The target is a flavodoxin from Weissella, possibly one domain of the full protein. Flavodoxins are small electron carriers that use a flavin cofactor.

Target sequence: MTKTLIVFYSRSGNTKEVAELIQAMVGGDLIRIETRERRPTNYREEVAKNQLEQETHFLPEIATKIDNFDEYQNVFIGTPTWNMALPQAMVSFLKEYDFSGKVILPFNTNGGYGVGSTFNQIEANINDAKITPGFYTKGGEESKGILFTIKGSYRDSILVQLDKWVKQNYK

The site is an exposed helix and the loops beside it. The starting design, a 64-residue minibinder, meets it with three helices and a C-terminal tail.

Starting sequence: DKYKKIIKRQEETIKSLLKEHKYSEKTLKEVEELLEKAKNTKDEEKKIIILGMALIALKPPDFP

Here is the predicted structure of the unmutated complex.
């Protein structure tokens, strides 16, 4: 049983880019998490909505359905850091599926302030699975207002680090 | 209730930031428009979002 799932949540495209690079390396099914309700297109509105969702522990409904989830042995889980924590859409996803017996490979993109609580929250929401060390990289330059940065030569440097991480943790 | 506590905190924080800091005329106009919109919004959840946008204009968080 060597089926691999690459599941991710992304607004600006940085997490999506890392997920696509992983798929190019290992194959597998690439699935984007979408919420049932459309997210705000206005940046400040999204930030305000996220702050409210995180403060109230609201669990947005997930539209994405992953057929035959129990067949995946290896699951890459990709998330940005939003307000130093896990987006609530990812919390909803983690609570919806049974990860027992699987190998979980977490990855994160962030604006330069690090992973926040994201990896700890992934670990806290998953039972009876092997969770590898996570991969993380800078995927925006918030202090400069740049939302998508994983391109060009920076993308190439990420490839080297990502390949090493994959070889160390993915079988 | 929970929403009313959030609104009160948002309003107090906006007032404090405006008193303690200097902002550009553009930023002050934007915040004034958002505060007027929030004043005219009865739905507590929508009011929280509008006040949140004003706070973000005054103090952006880490959100890539």
């Amino acid at each position: 049983m060597t089926k691999t799932l690459i599941v991710f949540y992304s607004r600006s495209g940085n997490t999506k880019e890392v997920a696509e690079l992983i798929q190019a390396m290992v194959g597998g099914d690439l699935i984007r998490i979408e919420t049932r309700e459309r997210r705000p297109t206005n940046y400040r509105e999204e930030v305000a909505k996220n702050q409210l969702e995180q403060e109230t522990h609201f669990l947005p409904e997930i539209a994405t359905k992953i057929d035959n989830f129990d067949e995946y042995q290896n699951v890459f889980i990709g998330t940005p850091t939003w307000n130093m924590a896990l987006p609530q859409a990812m919390v909803s996803f983690l609570k919806e599926y049974d990860f027992s017996g699987k190998v979980i490979l977490p990855f994160n993109t962030n604006g330069g302030y690090g992973v926040g609580s994201t990896f700890n929250q992934i670990e806290a929401n998953i039972n009876d699975a092997k969770i590898t060390p996570g991969f993380y990289t800078k995927g925006g330059e918030e202090s400069k207002g740049i939302l998508f940065t994983i391109k060009g030569s920076y993308r190439d440097s990420i490839l080297v680090q990502l390949d090493k991480w994959v070889k160390q943790n993915y079988k | 209730d929970k929403y009313k506590k959030i609104i009160k905190r948002q309003e107090e924080t906006i007032k404090s930031l405006l008193k303690e800091h200097k902002y550009s005329e553009k930023t002050l106009k934007e915040v004034e428009e958002l505060l007027e919109k929030a004043k005219n919004t009865k739905d507590e959840e929508k009011k929280i979002i509008i006040l949140g946008m004003a706070l973000i204009a005054l103090k952006p968080p880490d959100f890539p």

Binder helix 3 lies along the target helix from Arg44 to Leu52, helices 1 and 2 each add a salt bridge, and the tail reaches toward target Trp82, Asn83 and Tyr113. All structures and outcomes here are model predictions, and none has been checked by experiment. Each design mutates the baseline, the best binder so far.

## Glu45→Arg and Ile48→Glu

Binding is evaluated for Glu45→Arg with Ile48→Glu, which is predicted to hurt it badly. Both original residues, in binder helix 3, rest against target Leu52, and the variant has no reliable pose. A charge in place of isoleucine probably suits that leucine poorly, though either mutation could be responsible.

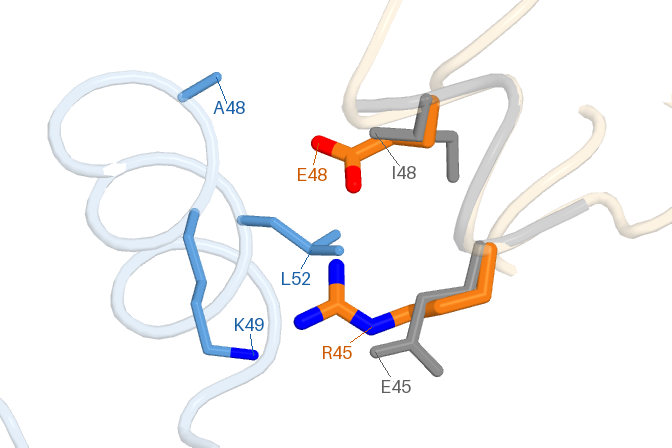
Glu45→Arg and Ile48→Glu overlaid on the baseline pose near target Ala48, Lys49 and Leu52, with old side chains gray, new ones orange and target residues blue. Dashes in these pictures mark polar contacts in a single prediction; the discussion ignores those that don't recur across predictions.

## Glu30→Arg

When you put Glu30→Arg into the binder, predicted affinity falls. Glu30, in helix 2, forms a salt bridge with target Arg44. The variant's placement is uncertain, but reversing the charge presumably turns attraction into repulsion.

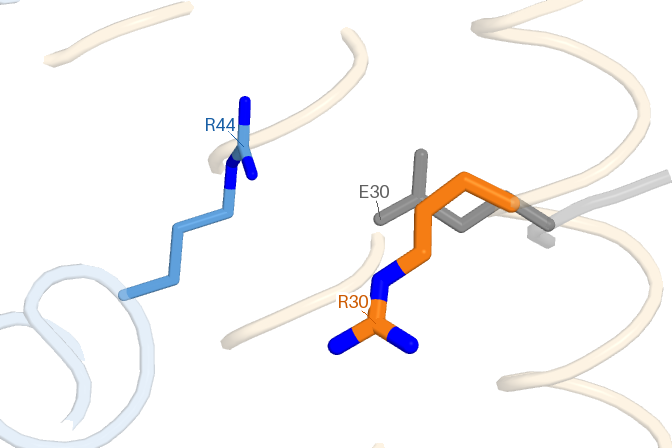
Glu30→Arg beside target Arg44.

## Ile56→Lys and Asp62→Asn

The Ile56→Lys, Asp62→Asn variant is one to drop, with far weaker predicted binding. Ile56 in helix 3 covers target Arg44, Val47 and Ala48, while Asp62 in the tail touches target Tyr113 and hydrogen-bonds through its backbone to Asn83 and Glu142. No dependable pose emerges. Asparagine would remove a like charge near target Glu142, but any benefit may be swamped by putting a long, positive lysine beside Arg44.

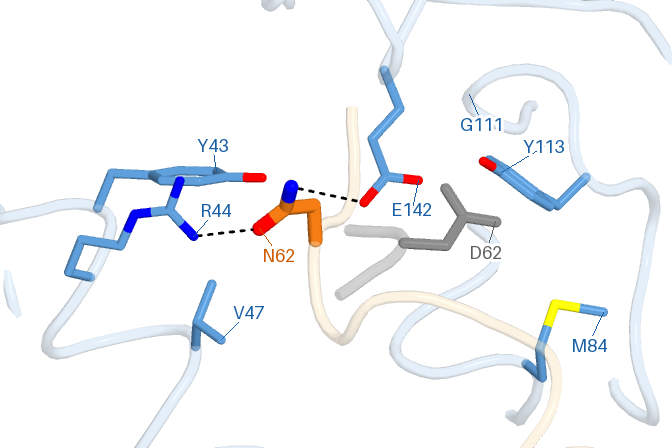
Asp62→Asn with target residues including Met84, Gly111, Tyr113 and Glu142.

## Arg9→Tyr and Glu30→Trp

With Arg9→Tyr and Glu30→Trp, the modelled association deteriorates sharply. Arg9 in helix 1 pairs with target Glu55, as Glu30 does with target Arg44. Neutral aromatics can make neither salt bridge, which may be why the binder no longer settles in place.

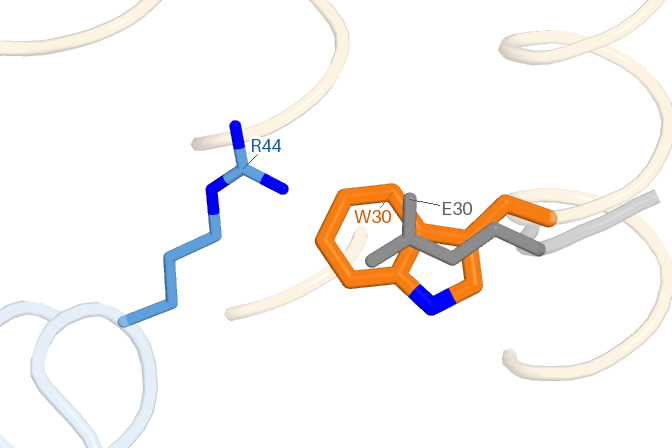
Glu30→Trp beside target Arg44.

## Arg9→Gly and Ile56→Trp

The predicted interaction of the Arg9→Gly, Ile56→Trp variant loses much of the baseline's strength, and its geometry is unresolved. Glycine gives up the bridge to target Glu55 and may loosen helix 1. Tryptophan may be too bulky for isoleucine's place against target Val47 and Ala48.

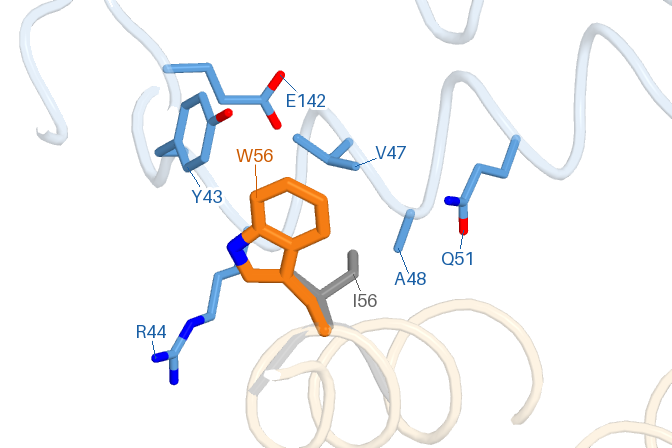
Ile56→Trp overlaid on the baseline pose, near target Tyr43, Arg44, Val47 and Ala48.

## Lys2→Asn and Ile49→Leu

Testing Lys2→Asn with Ile49→Leu predicts a large loss of binding. Lys2 in helix 1 leans on target Thr56, and Ile49 in helix 3 on target Ala48 and Lys49. Asparagine has less reach and leucine branches differently, but without a trustworthy pose the size of the loss is unexplained.

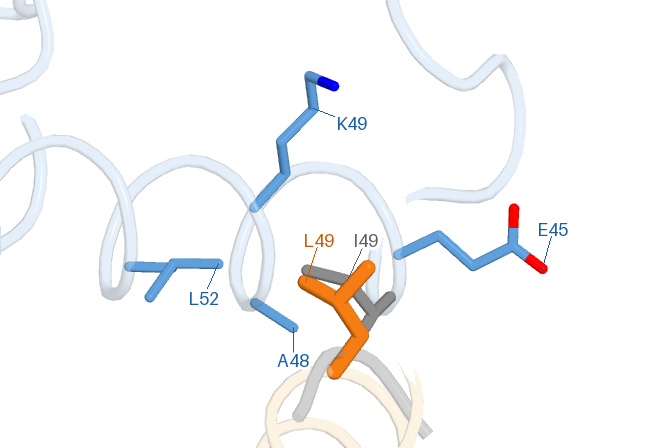
Ile49→Leu near target Glu45, Ala48, Lys49 and Leu52.

## Met53→Glu

Put Met53→Glu into the binder and computed affinity drops steeply. Met53, in helix 3, lies across target Arg44 and Glu45. Glutamate might seem a partner for the arginine, but no convincing complex forms. It likely sacrifices nonpolar packing while bringing a like charge up to target Glu45.

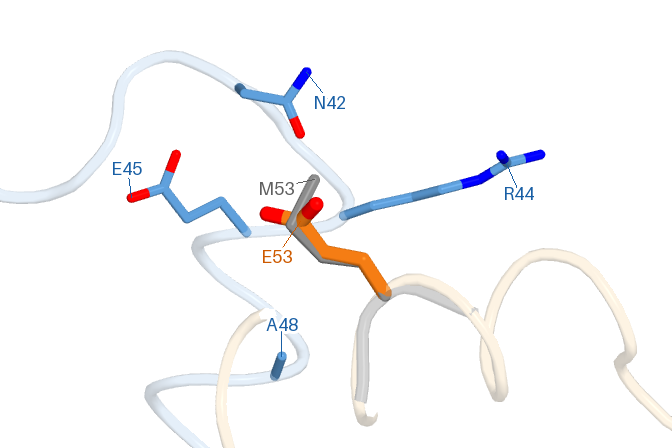
Met53→Glu overlaid on the baseline pose, near target Asn42, Arg44, Glu45 and Ala48.

## Pro61→Leu and Phe63→Ile

The Pro61→Leu, Phe63→Ile variant is a discard, expected to bind far worse. In the baseline tail, Pro61 touches target Val47, and Phe63 nestles among target Tyr43, Glu46, Val47, Asn50 and Trp82. Both replacements are hydrophobic, yet the model cannot place the variant firmly, suggesting that shape matters here.

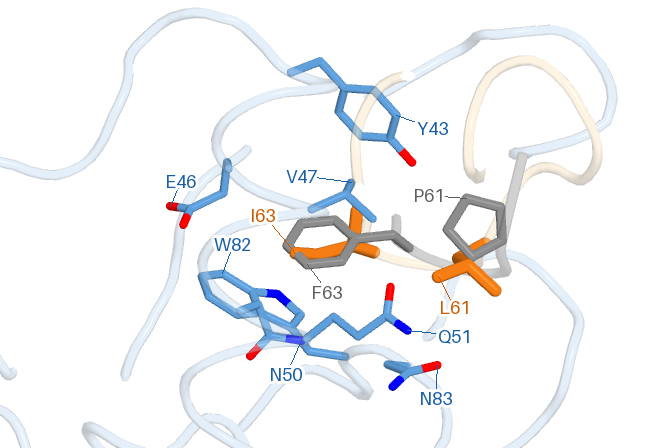
Pro61→Leu and Phe63→Ile near target Tyr43, Val47, Asn50 and Trp82.

## Phe63→Ile

With Phe63→Ile alone, the predicted association weakens. The pose is again uncertain, and isoleucine probably cannot match the flat ring's fit among target Tyr43, Val47 and Trp82. The loss is smaller than for the preceding pair, implying that Pro61→Leu adds harm of its own.

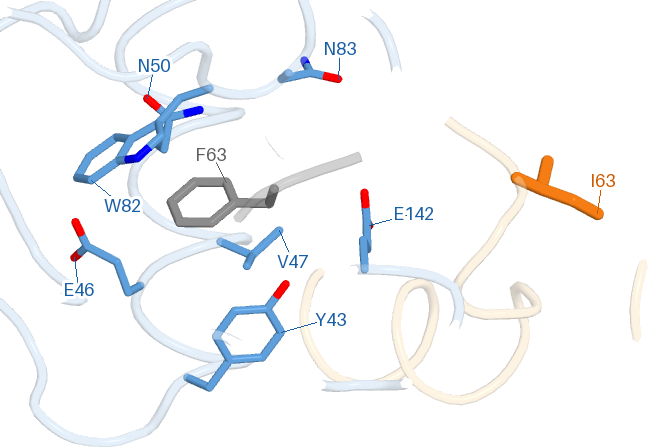
Phe63→Ile overlaid on the baseline pose, near target Tyr43, Glu46, Val47 and Trp82.

## Pro61→Asn and Phe63→Tyr

The Pro61→Asn, Phe63→Tyr variant makes a weaker modelled interaction than the baseline, with no well-defined pose. Tyrosine keeps the ring but brings a hydroxyl toward the target's Tyr43 and Trp82 pocket, while asparagine gives up proline's rigidity next to target Val47. Either could be the cost.

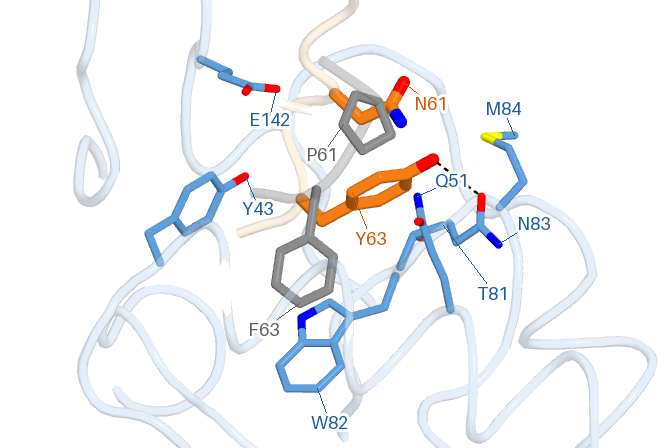
Pro61→Asn and Phe63→Tyr near target Tyr43, Trp82 and Asn83.

## Tyr3→Phe and Pro64→Glu

Evaluating Tyr3→Phe with Pro64→Glu predicts improved binding, and this becomes the baseline. Tyr3 in helix 1 only grazes target Leu52 and Thr56, and Phe3 makes no lasting contact.

At the tail's tip, Pro64 simply rests on target Asn110 and Gly111. Glu64 hydrogen-bonds to target Ser12, Asn14 and Thr109 and to the backbones of Thr81 and Gly140, although binder Phe63 loses its backbone bonds to target Tyr43 and Glu142. A carboxylate suits this cluster of hydrogen-bond donors and is the likelier source of the gain, but neither mutation is tested alone.

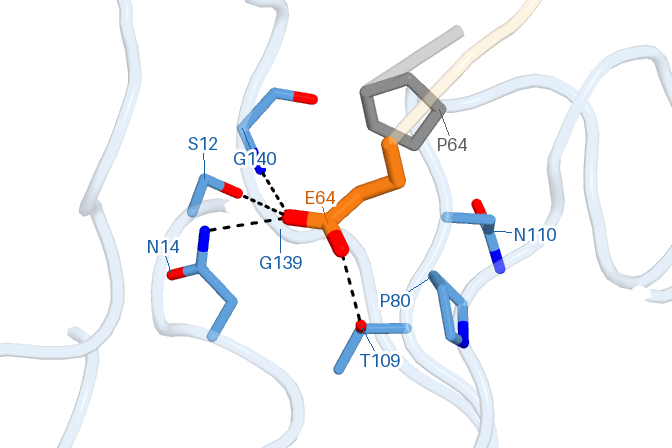
Pro64→Glu among target Ser12, Asn14, Thr109, Asn110 and Gly140.

## Ile49→Thr and Pro61→Asp

When you introduce Ile49→Thr and Pro61→Asp, expected affinity falls a long way, and the binder's position becomes unclear. Ile49 contacts target Ala48 and Lys49, and Pro61 now touches both Val47 and Asn83 on the target. Polar replacements plausibly weaken both packing sites.

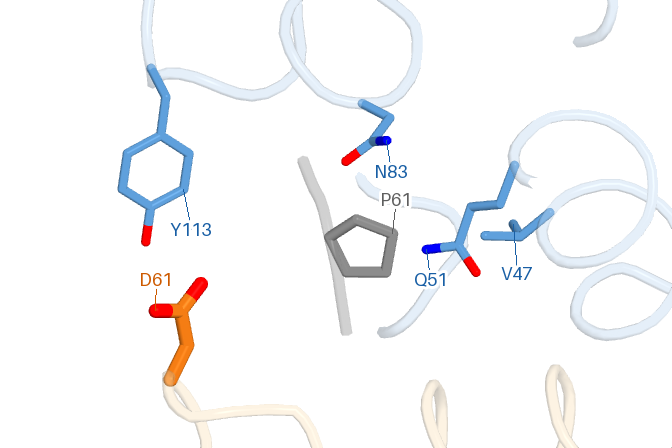
Pro61→Asp overlaid on the baseline pose, near target Val47, Gln51, Asn83 and Tyr113.

## Lys59→Ala

The Lys59→Ala variant is not kept, as it is predicted to bind far worse. Lys59, near the start of the tail, has no persistent target contact, and the variant yields no credible pose. The contacts do not explain the loss; perhaps the lysine helps shape the tail.

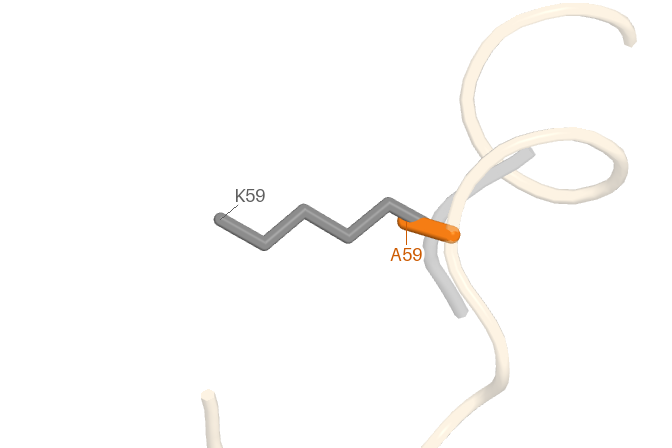
Lys59→Ala overlaid on the baseline pose, with no target residue close enough to draw.

## Lys37→Glu and Ala57→Val

With Lys37→Glu and Ala57→Val, the modelled association improves, and both carry forward. Position 37 in helix 2 makes no steady target contact with either side chain. In helix 3, Ala57 only brushes target Arg44, whereas the larger valine packs against it, and binder Glu64 gains packing on target Gly140. The closer fit may explain the improvement, though a contribution from the charge reversal cannot be excluded.

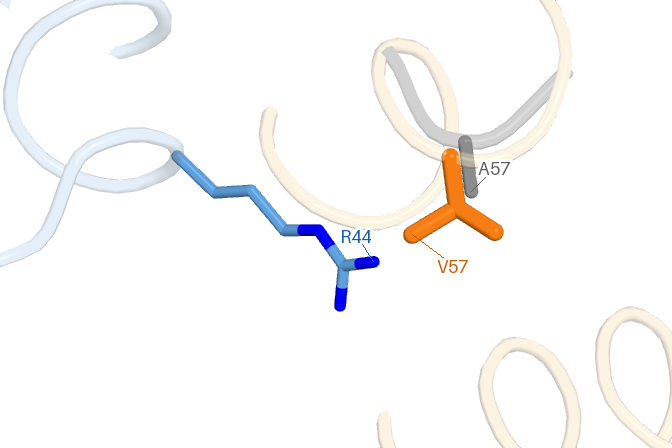
Ala57→Val beside target Arg44.

## Asp62→Ser

The interaction predicted for the Asp62→Ser variant is much weaker than the baseline's. Serine retains the backbone hydrogen bond to target Asn83 and the contact with Tyr113, but trades target Gly111 for Met84. Binder Glu64 also loses its backbone bond to target Ser12. These are modest shifts for so large a loss, but aspartate may help position the tail's tip.

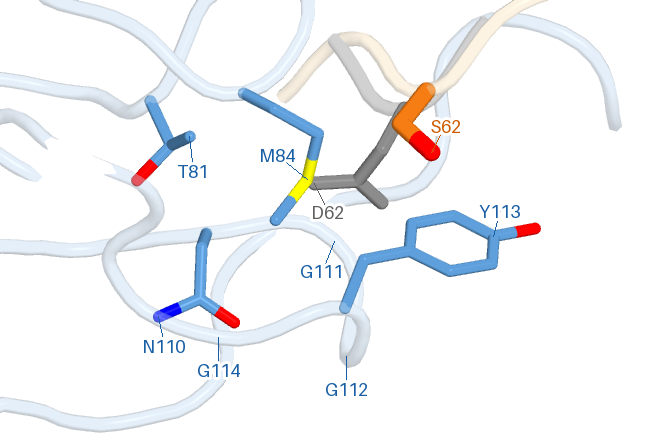
Asp62→Ser near target Thr81, Met84, Gly111 and Tyr113.

## Ile56→Thr

Binding is evaluated for Ile56→Thr, which is predicted to help greatly and becomes the baseline. Threonine keeps isoleucine's contacts with target Arg44 and Val47 and exchanges Ala48 for Tyr43. A smaller branched residue may let helix 3 seat better, consistent with the losses in designs carrying lysine or tryptophan here. The contacts alone do not account for so large a gain.

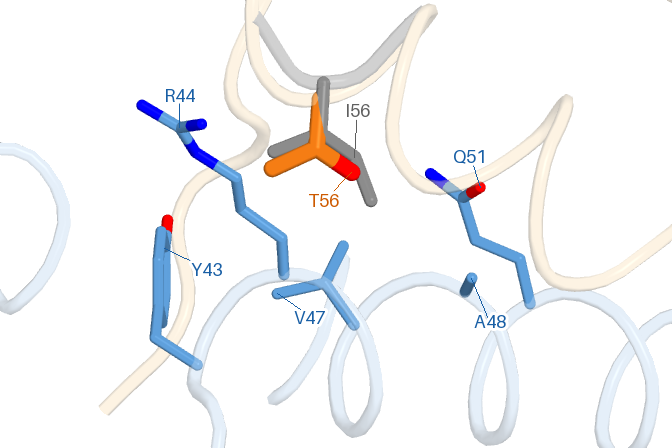
Ile56→Thr near target Tyr43, Arg44, Val47 and Ala48.

## What the predictions favor

The best design carries Tyr3→Phe, Lys37→Glu, Ile56→Thr, Ala57→Val and Pro64→Glu. It has a confidently modelled interface and is predicted to bind far better than the start.

Final sequence: DKFKKIIKRQEETIKSLLKEHKYSEKTLKEVEELLEEAKNTKDEEKKIIILGMALTVLKPPDFE

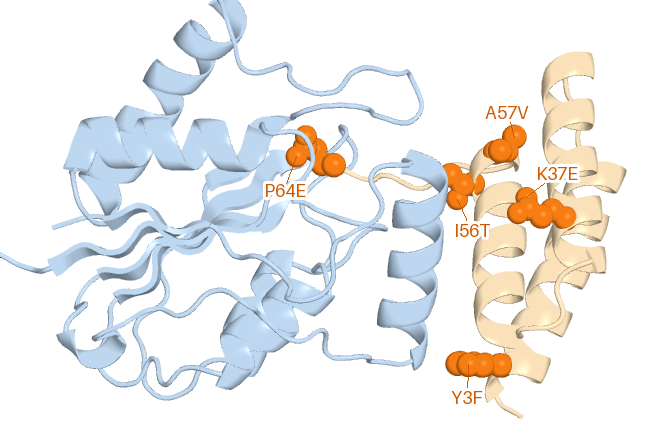
The final complex, with the target pale blue, the binder pale orange and side chains that differ from the start as orange spheres.

Along the target helix, the predictions favor nonpolar packing from binder Ile48, Ile49 and Met53, a compact threonine at 56 and probably valine at 57. They also favor charge pairing, with binder Glu30 against target Arg44 and, on evidence from paired mutations, binder Arg9 against target Glu55.

In the binder's tail, they favor Pro61 against target Val47, a phenylalanine ring at 63 beside target Tyr43 and Trp82, and aspartate at 62 by target Gly111 and Tyr113. Position 64 appears to want a glutamate reaching target Ser12, Asn14 and Thr109.

The models argue against a positive charge at binder position 30, an acid at 53, and long or bulky residues at 56. They also discourage replacing Pro61, or trimming Lys59 to alanine despite its lack of steady target contact.